Fitting a nanobody to a probable chorismate pyruvate-lyase

A surface that mixes nonpolar and polar groups poses a chemical problem: a binder must cover the former while compensating the latter for any water it displaces. This site on the probable chorismate pyruvate-lyase of Psychrobacter cryohalolentis offered leucine, proline and isoleucine alongside glutamine, serine and lysine.

Target sequence: MISHLSCITNSLPPTELLPWLNIEGSLTALLEVKAGRPLLVERRFEGYRLLSLAQKKQLGIKGAALSHPRLAWVREVYLYGNDELPWVQAQSLFPLSSLKGSARRLQQLKSTPIGYVLFNRSRTLPNQRSIKHTADGWQRQTLYDWHGRSLLISETFLPRFCEKQLDI

Starting nanobody sequence: EVQVVESGGGLVQPGGSLRLSCAASGFTFSSKKYDIGWYRQAPGNQHERVAIIEPSGGTEYPDSVKGRFTISRDNAKNTGYLQMNSLKSEDTAVYYCATFVYLSEGWFWVYWGQGTQVTVSS

Here is the predicted structure of the unmutated complex.
């Protein structure tokens, strides 16, 4: 808290984190390189939830459609590298309309990082990414176009990752 | 389509000067407020921020370049500039321009250029 008294530099991400916030393709894969082993996934929640107004806007829903109830499959995990504390807090939000056919396997990930499924055929996907400083850390939120299907993934870089892996 | 392009890099002797430009194009920059930042990376090193400028003109610099580098912007042209004076061999790096485009509720987009090489060598 006290170390963040500067107004300009404290409103932007630390320079060391910018490559991680901006990386194309699978964050999971790069975290595993950094860790030297597969990530450990702690599943915090999986289930259907109604989208909030904010989530509908983040998915690009506009106009009168914002007032319609929308279900999404939501998965919340902690990702552990080679450390006792988690490195990343992640939420995957898959609107029900995007869960058709083979995409239903996204509901059966168990302890598999979602990046393995999203990037198994391509190194990158069409996307739009926004960044915000949250109370838990710097967050990137990416709206992916996965073979014509929308998926919203939010990943928060937690203090342990920043402190031990980036020395910030 | 959004595009950020750096120019003005090159080879210069120690003590010399260079002026880098960062041209931001696309409707996004005409319709939204954004910061312009300059970053550099030498081989084998992490990225270092060397200057940032807010839409209103506020600036910040790290001690390593303070007094030698000056960032400025021309909002009408969506262009930022980095005047680099009294260059040292340790300033040798690829220089990247970044724009931080403000959205609602504390969100922003980041757009990077592809970089321009600055080499300070005798």
């Amino acid at each position: 808290m006290i170390s963040h008294l500067s107004c300009i530099t404290n409103s932007l991400p630390p320079t060391e984190l910018l490559p991680w916030l901006n990386i194309e393709g699978s964050l999971t894969a790069l975290l595993e390189v950094k860790a030297g082993r597969p990530l450990l996934v702690e599943r915090r929640f999986e289930g259907y939830r109604l989208l909030s107004l904010a989530q509908k806007k983040q998915l690009g829903i506009k106009g009168a459609a914002l007032s319609h109830p929308r279900l999404a499959w939501v998965r919340e995990v902690y990702l552990y590298g080679n450390d006792e504390l988690p490195w990343v807090q992640a939420q995957s939000l898959f609107p029900l309309s995007s869960l058709k056919g083979s995409a239903r396997r996204l509901q059966q990930l168990k302890s598999t990082p979602i990046g393995y499924v999203l990037f198994n055929r391509s190194r990158t996907l069409p996307n739009q990414r926004s960044i915000k400083h949250t109370a838990d850390g710097w967050q990137r939120q990416t709206l992916y176009d996965w073979h014509g299907r929308s998926l919203l993934i939010s990943e928060t870089f937690l203090p342990r990752f920043c402190e031990k892996q980036l020395d910030i | 389509e959004v595009q950020v392009v750096e120019s003005g890099g090159g080879l210069v002797q120690p003590g010399g000067s260079l002026r880098l430009s960062c041209a931001a194009s696309g409707f996004t920059f005409s319709s939204k407020k954004y910061d312009i930042g300059w970053y550099r990376q030498a081989p084998g090193n992490q990225h270092e921020r060397v200057a940032i400028i807010e839409p209103s003109g506020g600036t910040e610099y790290p001690d390593s370049v303070k007094g030698r580098f000056t960032i400025s912007r021309d909002n009408a042209k969506n262009t930022g500039y980095l005047q680099m004076n009294s260059l040292k061999s340790e300033d040798t790096a690829v220089y990247y321009c970044a724009t931080f485009v403000y959205l609602s509720e504390g969100w922003f987009w980041v757009y990077w250029g592809q970089g321009t090489q600055v080499t300070v060598s005798s």

All structures and binding effects were computed with a model, not measured. In the starting complex, the binder's CDR3 loop lay along target strand Q128 to K132, while its CDR2 and framework met the target's N-terminal region. Each variant was made from, and compared with, the best design so far, called the reference.

1. The replacement W107Q removed a CDR3 tryptophan that rested against target S130, I131, K132 and Q141. Against the reference, the variant lost heavily on predicted affinity. Glutamine still touched S130 and K132 and hydrogen-bonded to Q141, but it missed I131, and the bond from binder E105 to target K132 disappeared. A new polar contact apparently could not substitute for the broad indole ring.

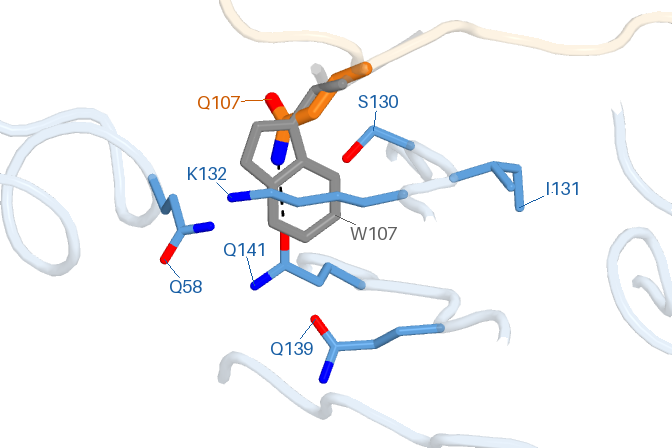
Binder W107Q near target S130, I131, K132 and Q141, with the old side chain gray, the new one orange and target residues blue. Each close-up shows one of several predicted models, with close polar atoms joined by dashes; only those that persist from model to model count as bonds in the text.

2. W107M put a flexible, nonpolar methionine in place of the same ring over target S130 to K132 and Q141. Per the model, this probably lowered affinity greatly. The binder could not be placed reliably, so its new contacts were unknown, but hydrophobicity alone seemed insufficient here.

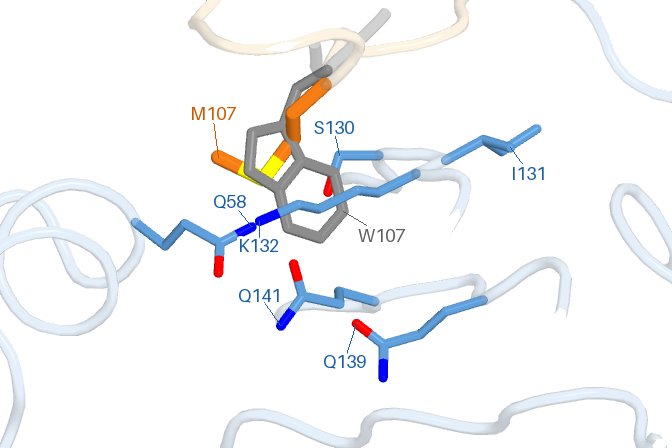
Binder W107M near target S130, I131, K132 and Q141.

3. T59W, F100M and W109H were made together. In CDR2, T59 had no consistent partner; in CDR3, F100 touched target L12 and L18, while W109 lay against target Q128 and S130 and hydrogen-bonded to the latter. Modelled binding moved sharply downward relative to the reference. No dependable arrangement of the complex emerged, and the loss could not be assigned to any one replacement.

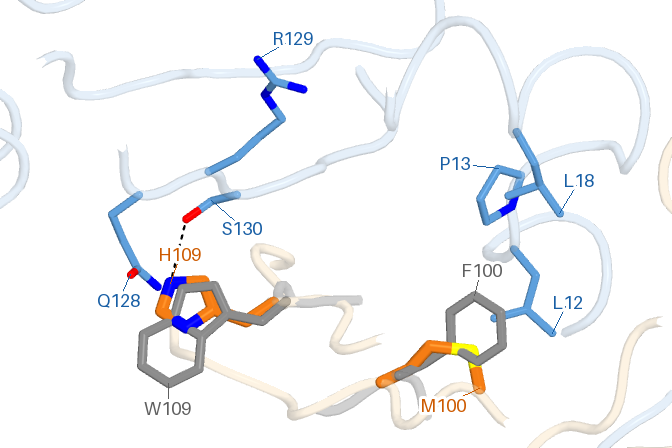
Binder W109H and F100M with target L12, L18, Q128 and S130.

4. W109R changed only the tryptophan that met target Q128 and S130. Tighter binding was computed, and the variant became the reference. Arginine stayed against both residues, kept a hydrogen bond to S130 and added one to Q128. A long, positively charged hydrogen-bond donor probably suited this polar end of the strand better than an indole did.

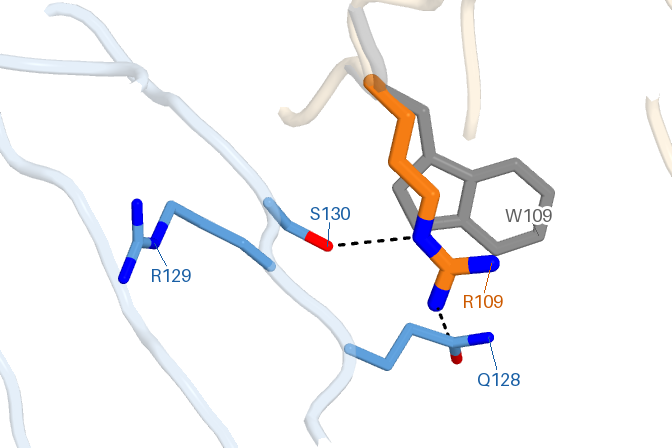
Binder W109R beside target Q128, R129 and S130.

5. R109K exchanged that arginine, bonded to target Q128 and S130, for lysine. The replacement was predicted to be about neutral for binding, and arginine was retained. Lysine gave up those contacts and bonded instead to the backbone of target R129. The tie suggested that a flexible, positive donor mattered more than any particular hydrogen bond.

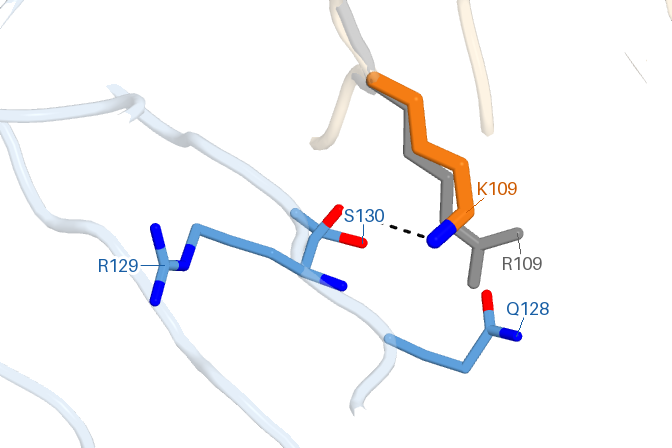
Binder R109K beside target Q128, R129 and S130.

6. W107S substituted serine for the tryptophan covering target S130, I131, K132 and Q141. The variant fell far behind the reference on predicted affinity. Serine only grazed the strand, and hydrogen bonds from binder E105 and R109 to target K132 and S130, respectively, were lost. New CDR2 bonds to target N10 did not make up the difference. The large ring may have steadied its neighbours as well as covering the strand.

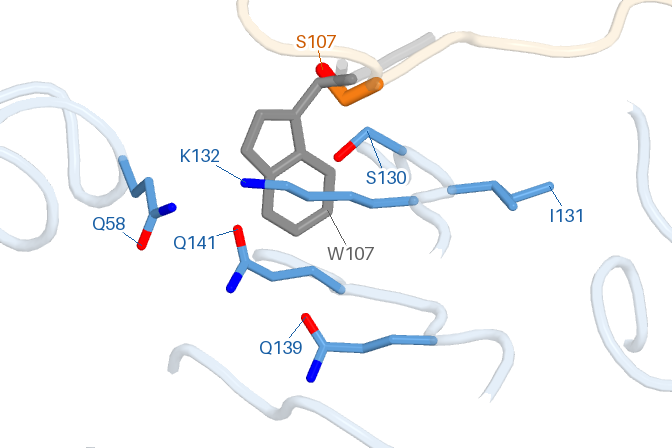
Binder W107S near target S130, I131, K132 and Q141.

7. G106Q added a side chain to a CDR3 glycine that lightly brushed target I131 and K132. According to the model, it probably reduced affinity severely. No trustworthy structure was available to explain why. Glycine occupies little space and permits unusual backbone angles, and the loop may have needed either property.

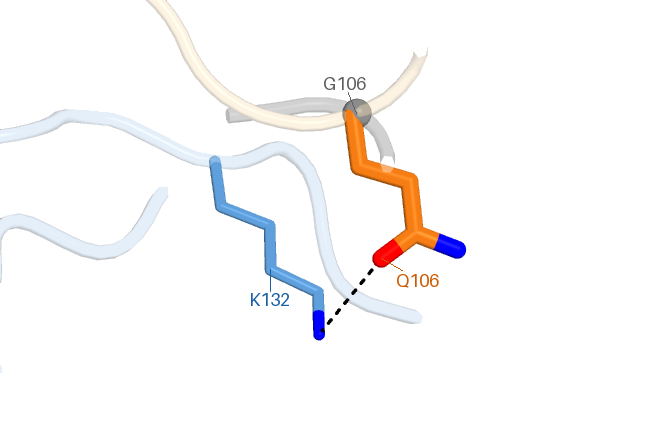
Binder G106Q beside target K132.

8. F108Y added a hydroxyl to a CDR3 phenylalanine that nestled among target P13, I131 and W138 and shared a backbone hydrogen bond with I131. Relative to the reference, computed binding moved downward. Tyrosine kept that bond and made another to the backbone of target S11, but lost the ring's packing contacts. The hydroxyl was probably awkward to accommodate in this nonpolar patch.

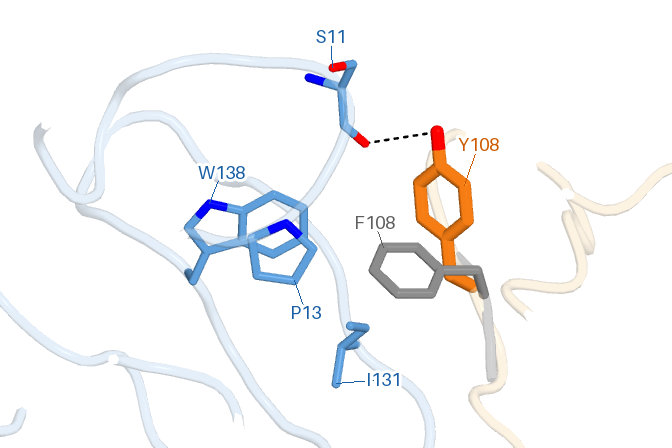
Binder F108Y among target S11, P13, I131 and W138.

9. F100K, G106Y and W107N altered CDR3 together. In the reference, F100 touched target L12, G106 skimmed target I131 and K132, and W107 covered target S130 to K132 and Q141. Much weaker binding was computed. The binder's position was too uncertain for contacts to be read. The result agreed with earlier losses at binder positions 106 and 107, although it isolated no single cause.

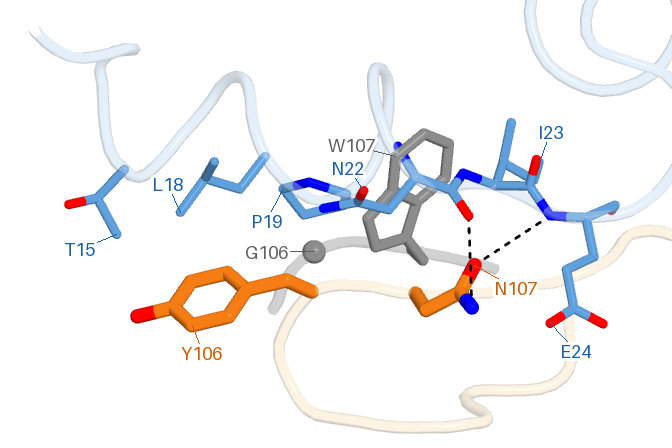
Binder W107N and G106Y, with the old binder laid onto the new pose, near target T15, L18, P19 and N22.

10. E105V replaced a CDR3 glutamate whose backbone hydrogen-bonded to target K132. The change was predicted to be detrimental to binding. Valine preserved the bond, and binder E54 gained contacts with target H4 and L5, so the contacts did not explain the loss. Glutamate's charge may have been useful near the lysine, or branched valine may have suited the loop poorly.

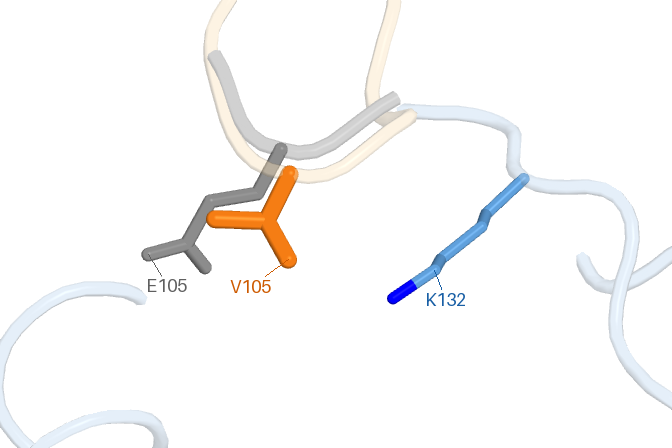
Binder E105V beside target K132.

11. E105G, R109L and V110L were combined in CDR3. E105 had bonded through its backbone to target K132, R109 had bonded to target Q128 and S130, and V110 had scarcely reached target N22 and I131. Against the reference, the variant lost by a wide margin on predicted affinity. G105 kept the backbone bond, L109 touched the same partners without hydrogen bonds, and L110 met target L12, P13 and I131. The binder also shifted, separating its Y39 from target T15 and L18 and its F108 from target P13. A looser loop or the missing donor could have contributed, but the effects were inseparable.

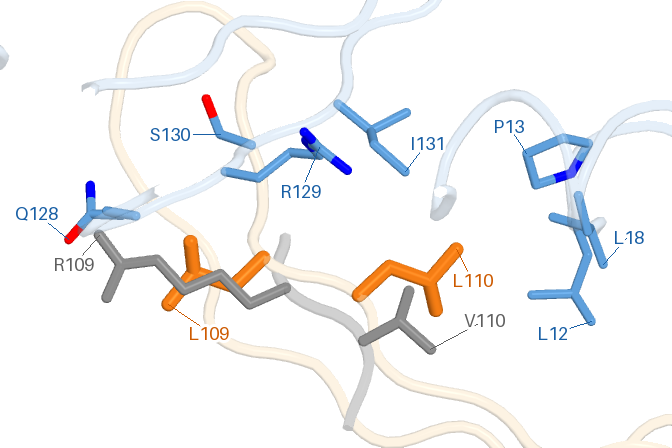
Binder R109L and V110L with target L12, P13, Q128, S130 and I131.

12. K32R in CDR1 accompanied P55A and E60T in CDR2. None of the old residues had a persistent target contact in the reference, although E60 had bonded to target S6 and T9 in the starting design. Per the model, the set probably raised affinity slightly, and all three were carried into the new reference. The new residues also lacked lasting contacts, while framework R49 gained a hydrogen bond to the backbone of target P13. Any benefit was presumably indirect and could not be credited to one replacement.

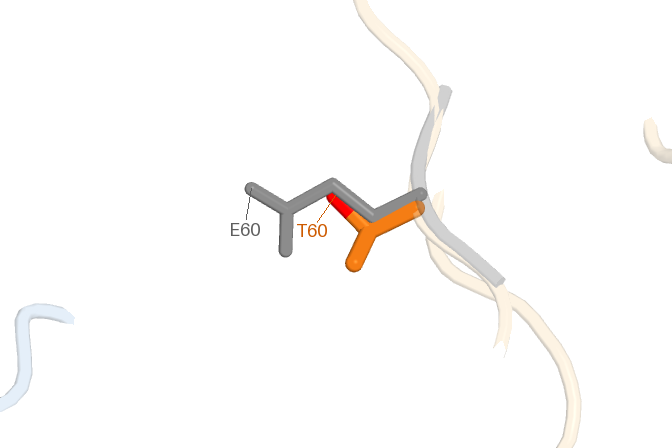
Binder E60T, with no target residue close enough to be drawn.

13. W107H placed a smaller aromatic ring where tryptophan met target S130, I131, K132 and Q141. Modelled binding declined relative to the reference. Histidine hydrogen-bonded to target Q58 and S130 but packed only against K132, and binder R109 traded its bonds to target Q128 and S130 for one to the backbone of target R129. The loss was milder than with glutamine, methionine or serine, suggesting that a flat ring did part of tryptophan's work.

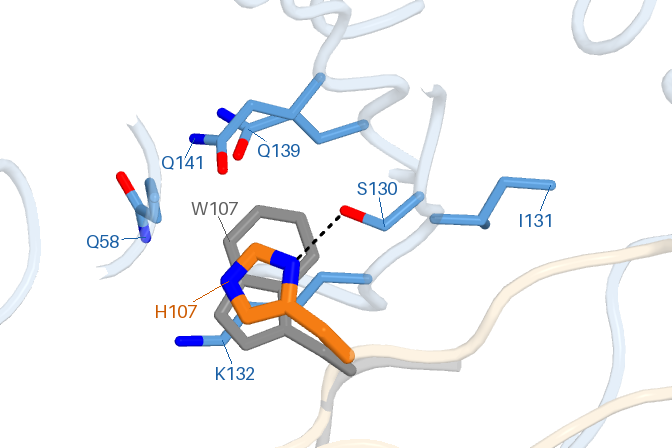
Binder W107H near target Q58, S130 and K132.

14. F108Y was made again in the updated reference, where phenylalanine still sat against target P13, I131 and W138. Weaker binding was again computed. This time tyrosine kept the packing and the backbone bond to I131 while bonding to target S11, although binder R109 lost contacts with target Q128 and S130. Lost ring packing therefore could not explain both results. The cost of burying a hydroxyl, or a small disturbance of the loop, was more plausible.

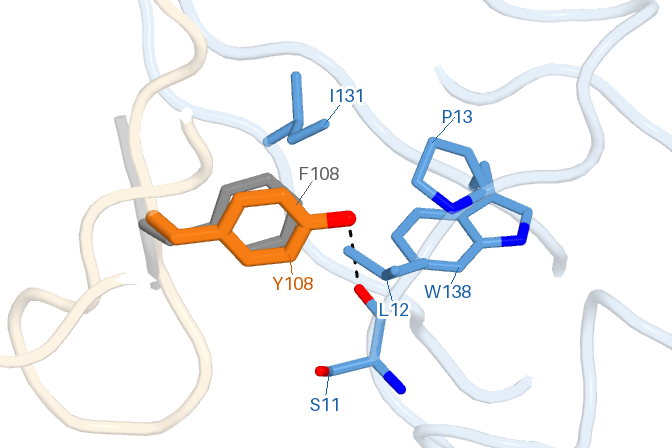
Binder F108Y among target S11, L12, P13, I131 and W138.

15. V110L, on its own, lengthened a CDR3 valine that made only glancing contact with target I131. The replacement was predicted to be beneficial for binding and was kept. Leucine settled against target N22 and I131, and binder F100 regained target L18, although binder R109 lost target S130 and binder W112 lost target N22. The larger side chain probably filled space that valine had left open. Its companions in variant 11 had apparently masked or prevented this benefit.

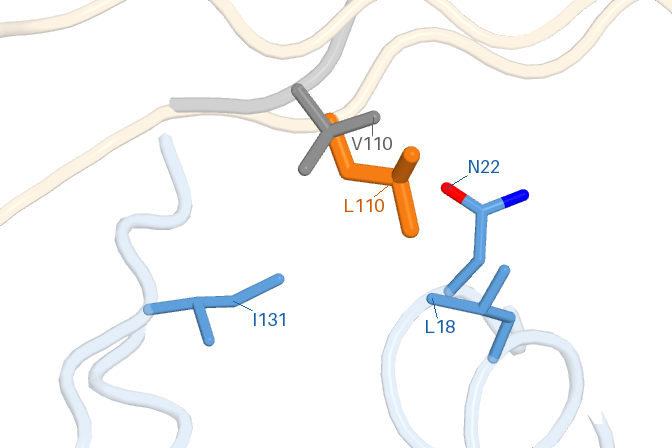
Binder V110L among target L18, N22 and I131.

The best design overall carried K32R, P55A, E60T, W109R and V110L. It was predicted to bind far better than the starting nanobody, and its interface was modelled with confidence.

Final nanobody sequence: EVQVVESGGGLVQPGGSLRLSCAASGFTFSSRKYDIGWYRQAPGNQHERVAIIEASGGTTYPDSVKGRFTISRDNAKNTGYLQMNSLKSEDTAVYYCATFVYLSEGWFRLYWGQGTQVTVSS

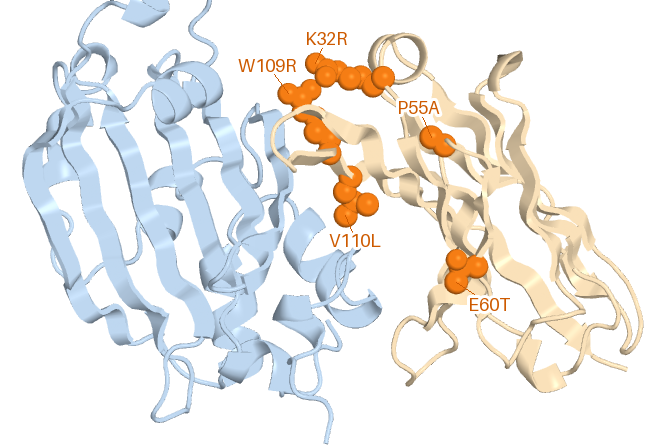
The whole final complex, with the target pale blue, the binder pale orange and side chains that differ from the start as orange spheres.

For this target, the predictions favored a CDR3 laid along the strand, with tryptophan at binder position 107 covering target S130 to K132 and Q141, and phenylalanine at 108 against target P13, I131 and W138. They preferred arginine or lysine at 109 beside the strand's polar end, and leucine at 110 reaching target N22 and I131. Binder Y39, I52, F100 and W112 supplied further packing around target L12, T15 and L18, although none was tested alone. The predictions also favored keeping glutamate at 105 and glycine at 106, and avoiding valine or glutamine at those respective positions, a smaller side chain at 107 or a hydroxyl at 108, even where new hydrogen bonds formed.